Engineer: What surface does the binder cover on this DUSP domain-containing protein?

The target sequence is MDENVFHSCWTCPKAKKYWKMIQTWLEELTKNKIDFVPELFLLGIIKKNYNRKMKYLILHILTAARISYAQYWKKNSIPPDGLIIKKNLECVEMDKLTMELKGKTDTEYNAVWETWFIWIDNRYKIQNINNVYNK

The starting binder, a 63-residue minibinder, is QSLIEIVKELAENGNFEEGLYALQEEAIEYLEENDDDDEEAYKEFVEEMKEAFEILMKAYFNQ

This is the structural model for those sequences.
């Protein structure tokens, strides 16, 4: 891989901070250790034996993360959480369209994205509880 | 049309997000079509993904 591309996307301090945050999200979501390697985060190459639904979910989350990072490459800060979540929602819609073109059912769609929706719901639930007590 | 041809065209037209989605589709396709034990298919997949990503990001960084 080109040295400048690899540095800007992986080895520089901003990139490391960003991908560590995404690793944390993936570990929360999968309830499993996620190896911190560039092949996974930059390319979407999964060697670990996850079930198929989890592999699909990891791939979509990482695509949204790559797009969000690219939008912020000239900035001194990493993308805000809201931007990354918005890109994940766009990936959900892209996946829905792809599944419709492949003739897959709504049940198959829900099975792929159920874990992500649960993770988002828990995130909002915890945040609301904290806001109530911290008023 | 190969991933590299797709990605080169997308990069030339400034469609960088679409290029990253193309990488996602290739990874999904590999996942659906290949056994974990096929080392040669894995090596070909890895090299193609590296080249595609490099093409996209070089073009994006040079805007």
């Amino acid at each position: 891989m080109d040295e400048n591309v690899f540095h800007s996307c992986w080895t520089c301090p901003k990139a490391k901070k960003y991908w560590k945050m995404i690793q944390t999200w993936l570990e929360e979501l999968t309830k499993n250790k996620i190896d911190f390697v560039p092949e996974l985060f930059l390319l979407g190459i999964i060697k670990k034996n996850y079930n198929r639904k989890m592999k699909y979910l990891i791939l979509h989350i990482l695509t949204a993360a790559r797009i969000s990072y690219a939008q912020y490459w000239k900035k001194n800060s990493i993308p805000p959480d809201g931007l990354i979540i918005k890109k994940n929602l766009e990936c959900v819609e892209m996946d829905k369209l792809t599944m419709e073109l492949k003739g897959k059912t709504d049940t198959e769609y829900n099975a792929v994205w159920e874990t992500w929706f649960i993770w988002i719901d828990n995130r909002y639930k915890i945040q609301n509880i904290n806001n109530v007590y911290n008023k | 049309q190969s991933l590299i041809e797709i990605v080169k065209e997308l990069a030339e037209n400034g469609n960088f997000e679409e290029g990253l989605y193309a990488l996602q589709e290739e990874a999904i396709e590999y996942l659906e079509e290949n056994d974990d034990d096929d080392e040669e298919a894995y090596k070909e997949f890895v090299e193609e993904m590296k080249e595609a990503f490099e093409i996209l990001m070089k073009a994006y960084f040079n805007q």

Analyst: A mostly helical face. The binder's second helix runs along the target's Y56, H60, T63 and I67, near the charged K87 and E90. Its third helix covers the target's N-terminal residues, L43, I45 and W73. All structures and outcomes here come from computation and have no experimental confirmation. Each candidate is compared with the template, the best design so far.

Engineer: Does Y21R+D36E compromise recognition of the target?

Analyst: No, predicted recognition is about the same. Y21 lies against the target's T63, I67 and C91; arginine keeps I67, reaches M94 and forms a salt bridge with E90. Loop residue 36, previously uninvolved, pairs with the target's K55. Lost hydrogen bonds from the binder's E17 and Q24 may offset these gains. The template stays.

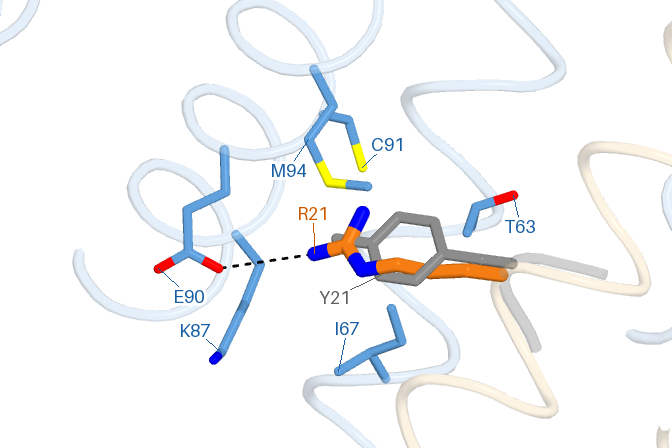
Y21R is shown near the target's I67, E90 and M94, with the old side chain gray, the new one orange and target residues blue. In every panel, a dashed line is a polar contact in that particular model; a bond that most other predictions lack is treated as absent in the text.

Engineer: Describe the change in predicted affinity resulting from Y21R+Q24D.

Analyst: Predicted affinity rises. R21 again pairs with the target's E90 and now also hydrogen-bonds to the K87 backbone. Q24 hydrogen-bonds only to the target's T63, whereas the shorter aspartate bonds to H60 as well. That may be what the previous candidate lacks, though neither mutation appears alone. This becomes the template.

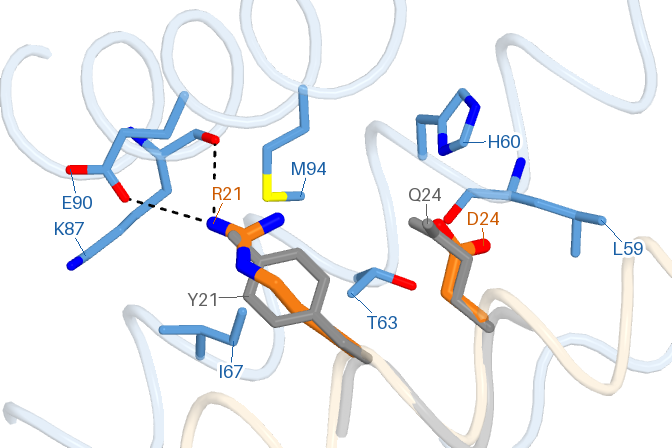
Y21R and Q24D are shown with the target's H60, T63, K87 and E90.

Engineer: What happens to binding when the binder carries Y42F+Y60E?

Analyst: Binding probably deteriorates sharply. In the third helix, Y60 rests against the target's A70 and W73 and hydrogen-bonds to the A70 backbone. Glutamate only grazes them, and its charge seems ill suited to that nonpolar patch. F42 keeps the target's I45, as tyrosine does, but adds nothing.

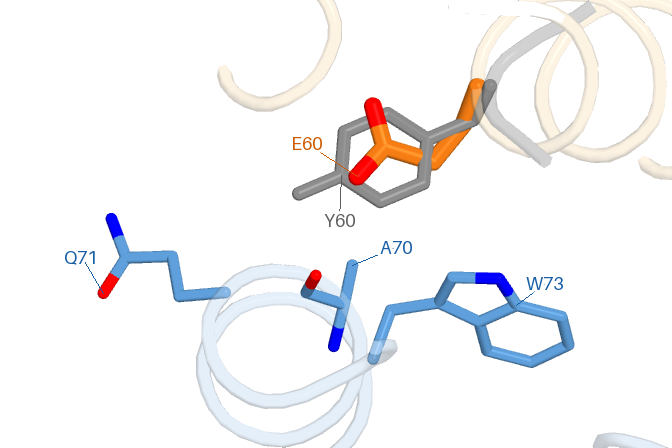
Y60E is shown beside the target's A70, Q71 and W73.

Engineer: What consequence does R21S+F61Q have for binding?

Analyst: Predicted binding becomes much weaker, and the binder cannot be placed reliably, so the new contacts are unknown. Serine is presumably too short to reach the target's E90, while glutamine removes the ring lying against its S8, C9 and W73. Either could be responsible.

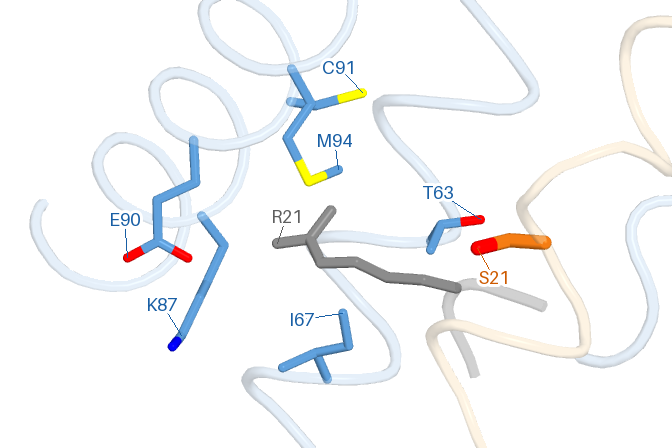
R21S, laid onto the template's pose, is shown near the target's I67, K87 and E90.

Engineer: Could you tell me how binding shifts, if at all, with E32L+M49Q?

Analyst: It is predicted to shift far downward. E32, late in the second helix, hydrogen-bonds to the target's Y56. Leucine touches that ring and bonds to R52 through the backbone, but its side chain has no polar group. Q49 almost loses methionine's contact with the target's L43. Both plausibly replace well-matched chemistry.

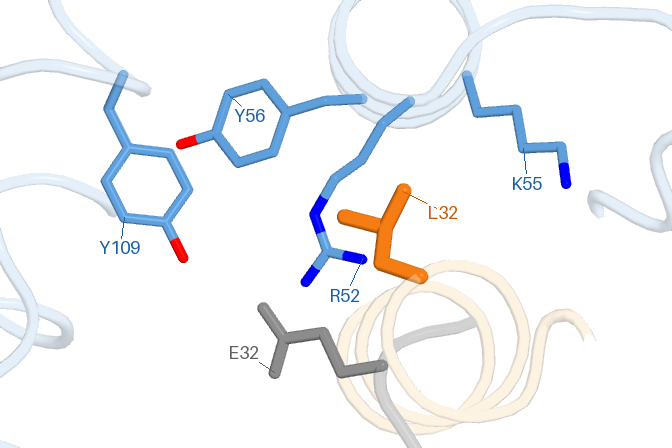
E32L is shown with the target's R52, K55 and Y56.

Engineer: Would K50R+E54M help or hurt the interaction?

Analyst: Hurt, badly, by prediction. E54, in the third helix, hydrogen-bonds to the backbone of the target's M1 and D2. Methionine touches D2 and V5 but cannot replace those bonds, and R50 lets go of most of lysine's contact with the target's L43. Both losses may count.

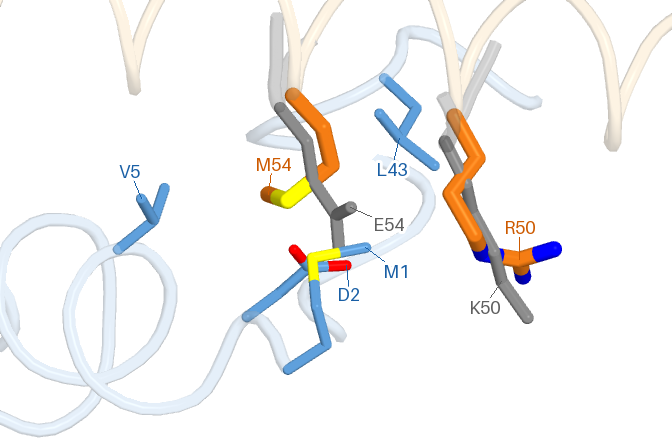
E54M and K50R are shown with the target's M1, D2, V5 and L43.

Engineer: Does F45L+Y60F compromise recognition?

Analyst: Yes, severely in the model. L45 meets the target's I45 more fully than phenylalanine does. F60, however, keeps only the target's A70, losing both the hydrogen bond and the W73 contact. That looks the likelier cost, although the pair does not reveal which loss matters.

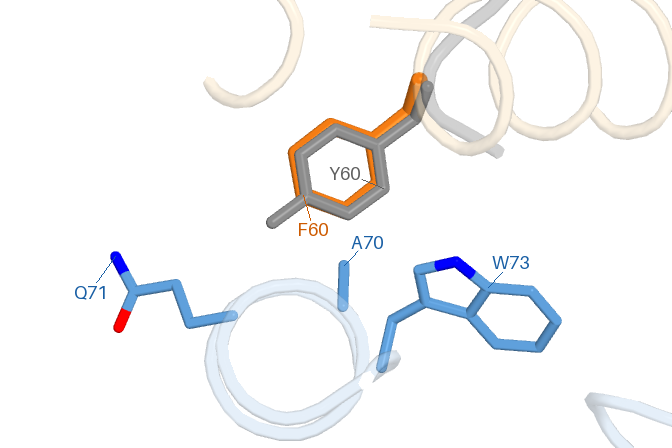
Y60F is shown beside the target's A70, Q71 and W73.

Engineer: Describe the change in predicted affinity with E54N+K58H.

Analyst: It holds roughly steady, and the template stays. Asparagine preserves a hydrogen bond to the target's D2 backbone, while H58 gives up lysine's salt bridge to D2. I infer that this bridge is dispensable here and that position 54 needs no charge.

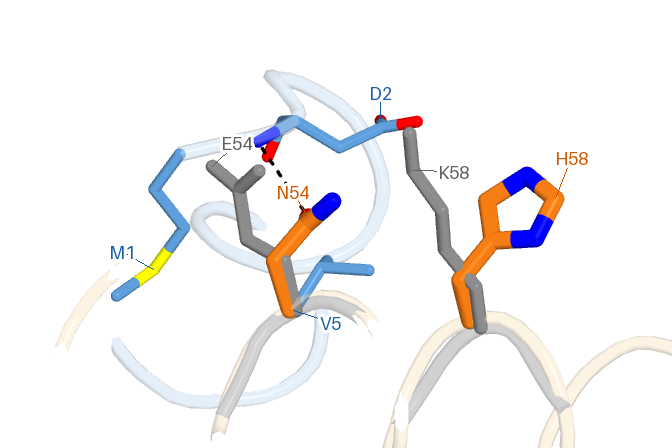
E54N and K58H are shown with the target's M1, D2 and V5.

Engineer: What happens to binding with E17D+E54A?

Analyst: It probably deteriorates greatly. In the second helix, D17 retains glutamate's salt bridge to the target's K87 and gains a hydrogen bond to Q71, though it no longer nestles against K87. A54 loses the bonds to the target's N-terminal backbone and merely brushes V5, which seems the bigger sacrifice.

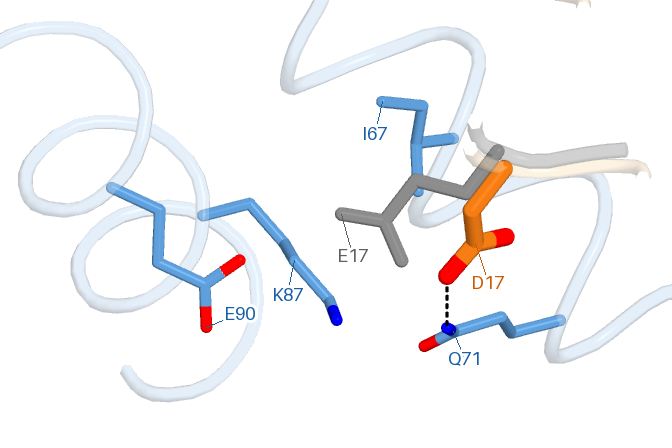
E17D is shown with the target's I67, Q71, K87 and E90.

Engineer: What consequence does E32I+E54T have?

Analyst: Modelled binding becomes far weaker. I32 loses the hydrogen bond to the target's Y56, leaving a backbone bond to R52. T54 is polar but scarcely reaches the target's M1 and D2, so polarity without the right reach appears insufficient.

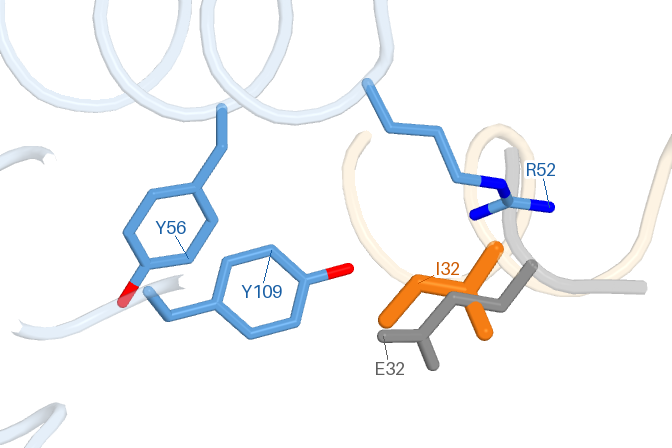
E32I is shown near the target's R52, Y56 and Y109.

Engineer: How does binding shift with L20H+E32F?

Analyst: Steeply downward, in the prediction. L20 lies against the target's R66 and I67, and the more polar histidine keeps only I67. F32 spreads over the target's R52, Y56 and Y109 without glutamate's hydrogen bond. The extra contact evidently fails to compensate.

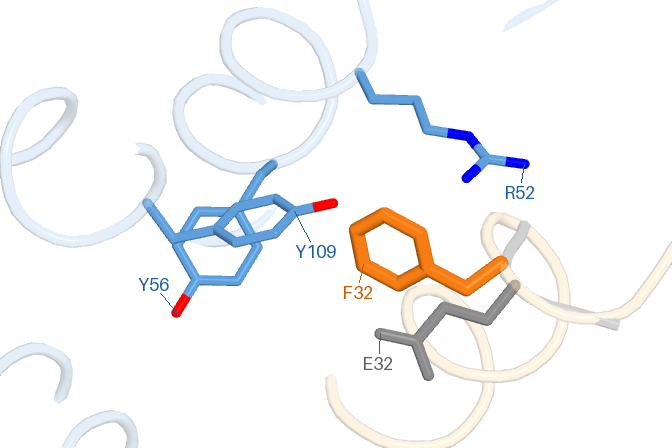
E32F is shown with the target's R52, Y56 and Y109.

Engineer: Would L20H+E54W help or hurt?

Analyst: It is expected to hurt considerably. H20 again loses the target's R66. W54 covers the target's M1 and D2 but forms no bond to their backbone, suggesting that bulk is no substitute, though histidine may share the blame.

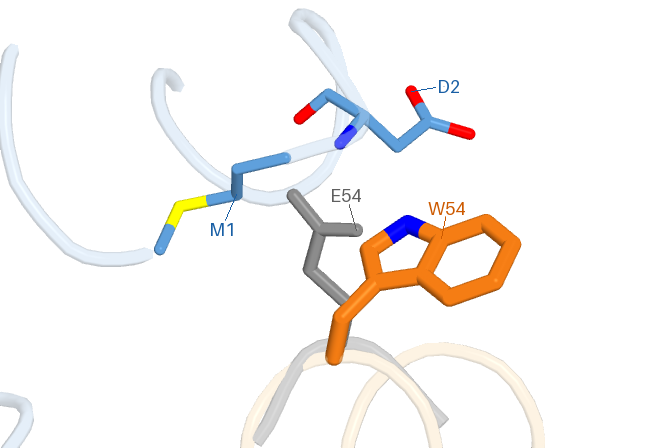
E54W is shown against the target's M1 and D2.

Engineer: Does F45Y+E54A compromise recognition?

Analyst: Yes, predicted recognition suffers heavily. Position 45 remains marginal, with tyrosine only skimming the target's G44 and I45, while A54 has no lasting target contact. R21 also loses its bond to the target's K87 backbone, so the disturbance may extend across the interface.

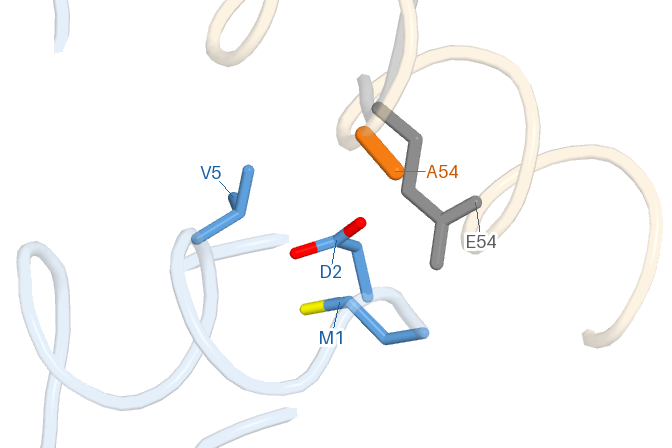
E54A is shown near the target's M1, D2 and V5.

Engineer: Describe the change in predicted affinity with E32D+Y60V.

Analyst: Predicted affinity rises. D32 keeps the hydrogen bond to the target's Y56 and adds a salt bridge with R52. V60 gives up tyrosine's hydrogen bond but touches both A70 and W73 on the target, which neither glutamate nor phenylalanine manages well. The binder's F16 also settles against A70 and Q71. The credit cannot be divided, and both mutations enter the template.

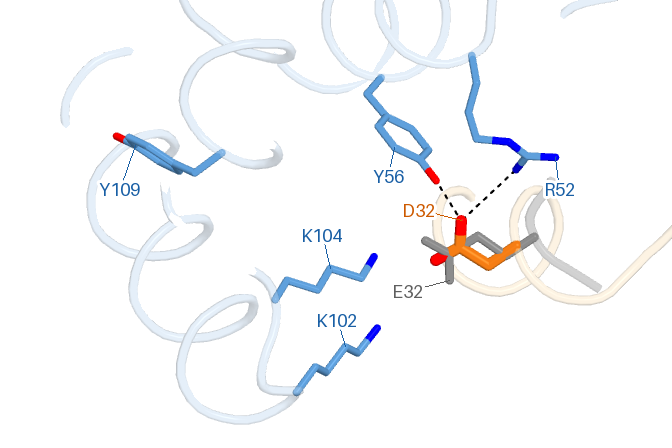
E32D is shown with the target's R52, Y56, K102 and K104.

Engineer: What happens to binding with E33N+F61M?

Analyst: It probably stays level, so the template is unchanged. Neither residue at position 33 engages the target. M61 keeps phenylalanine's contacts with the target's V5, S8 and W73, exchanging C9 for N4. A long nonpolar chain can apparently stand in for the ring.

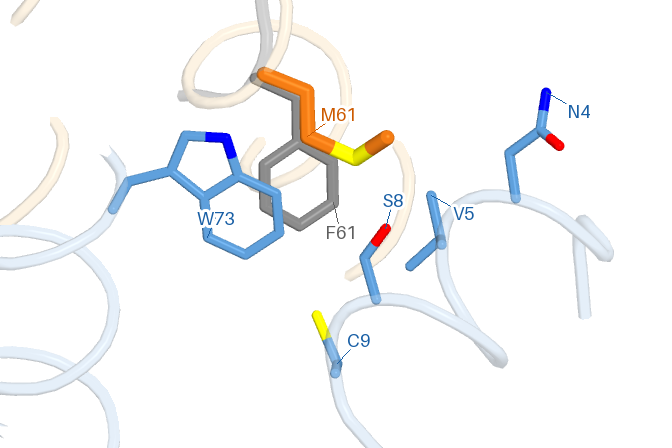
F61M is shown with the target's N4, V5, S8, C9 and W73.

Engineer: What consequence does F16W+D24A have?

Analyst: Computed binding becomes weaker. W16 touches the target's A70 and Q71 just as phenylalanine does. A24 still touches the target's T63 but loses aspartate's hydrogen bonds to H60 and T63, the more plausible cause.

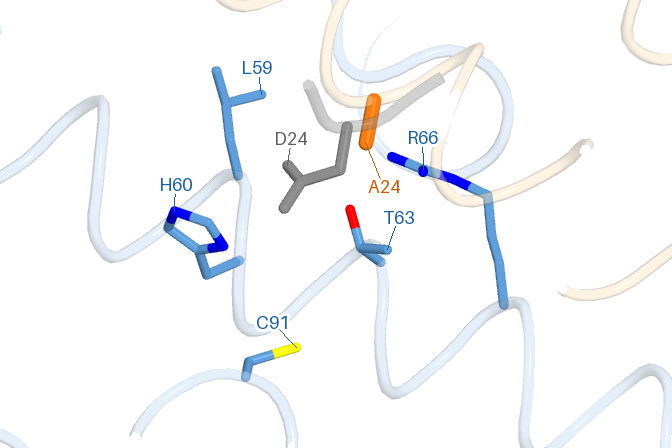
D24A is shown near the target's L59, H60 and T63.

Engineer: How does binding shift with F16V+L20F?

Analyst: It hardly shifts in the model, and the template stays. V16 withdraws from the target's A70 and Q71, while F20 keeps leucine's contacts with R66 and I67, unlike histidine. Either the ring at 16 contributes little or the new one at 20 compensates.

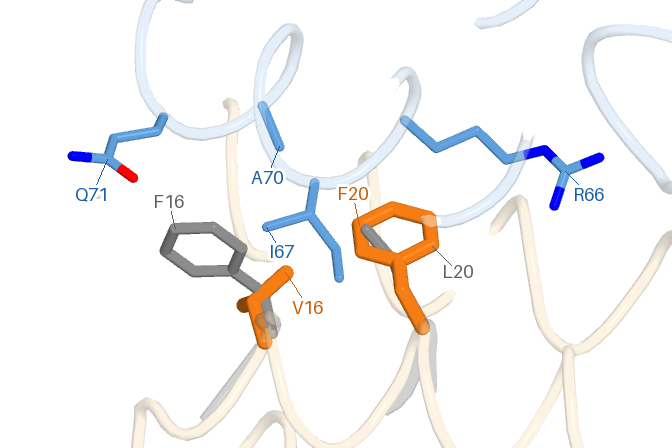
L20F and F16V are shown with the target's R66, I67, A70 and Q71.

Engineer: Would E54L+F61V help or hurt?

Analyst: Hurt, and the predicted loss is large. L54 touches the target's D2 and V5 without glutamate's backbone bond. V61 retains only the target's W73, apparently too short to span to V5, S8 and C9.

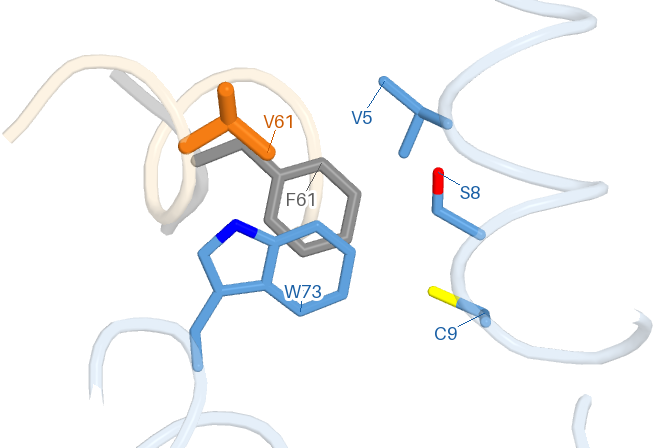
F61V is shown with the target's V5, S8, C9 and W73.

Engineer: Does E17Q+I28W compromise recognition?

Analyst: Yes, the prediction is much poorer. Q17 hydrogen-bonds to the target's Q71 and K87 and removes a like charge near E90, but forfeits the K87 salt bridge. W28 keeps the target's Y56 and L59 while trading isoleucine's H60 contact for R52. Lost charge pairing or excess bulk could explain it.

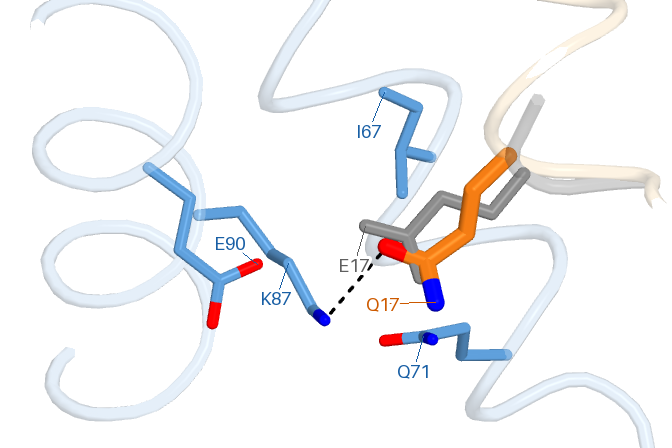
E17Q is shown with the target's I67, Q71, K87 and E90.

Engineer: Which design is best overall?

Analyst: The template carrying Y21R+Q24D+E32D+Y60V. It is predicted to bind far better than the starting binder, with a confidently modelled interface.

Its sequence is QSLIEIVKELAENGNFEEGLRALDEEAIEYLDENDDDDEEAYKEFVEEMKEAFEILMKAVFNQ

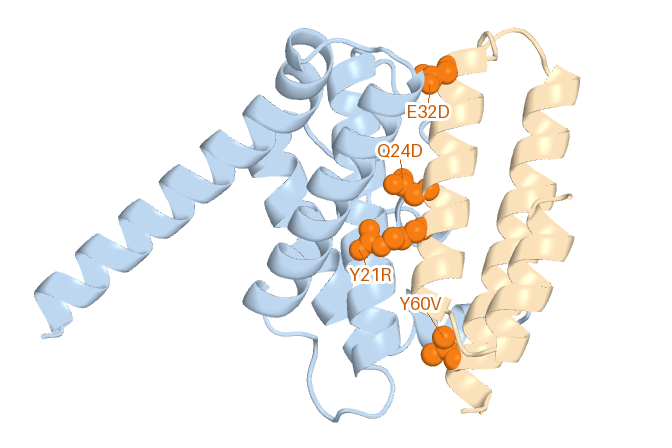
The whole final complex is shown with the target pale blue, the binder pale orange and the changed side chains as orange spheres.

Engineer: What does this target want from a binder?

Analyst: Along the binder's second helix, the predictions favor well-matched polar groups: glutamate at 17 for the target's K87, arginine at 21 for E90, aspartate at 24 for H60 and T63, and aspartate at 32 for R52 and Y56. Between them, they favor leucine or phenylalanine at 20 and retaining isoleucine at 28.

On the third helix, they favor glutamate or asparagine at 54 to bond with the target's D2 backbone, valine at 60 against A70 and W73, and phenylalanine or methionine at 61. The binder's F53 and M57 supply further nonpolar contact, though no candidate varies them.

They disfavor nonpolar side chains at 32, anything at 54 that loses the backbone bond, histidine at 20, alanine at 24, glutamate or phenylalanine at 60, and valine or glutamine at 61. Because the mutations come in pairs, each of these preferences remains an inference.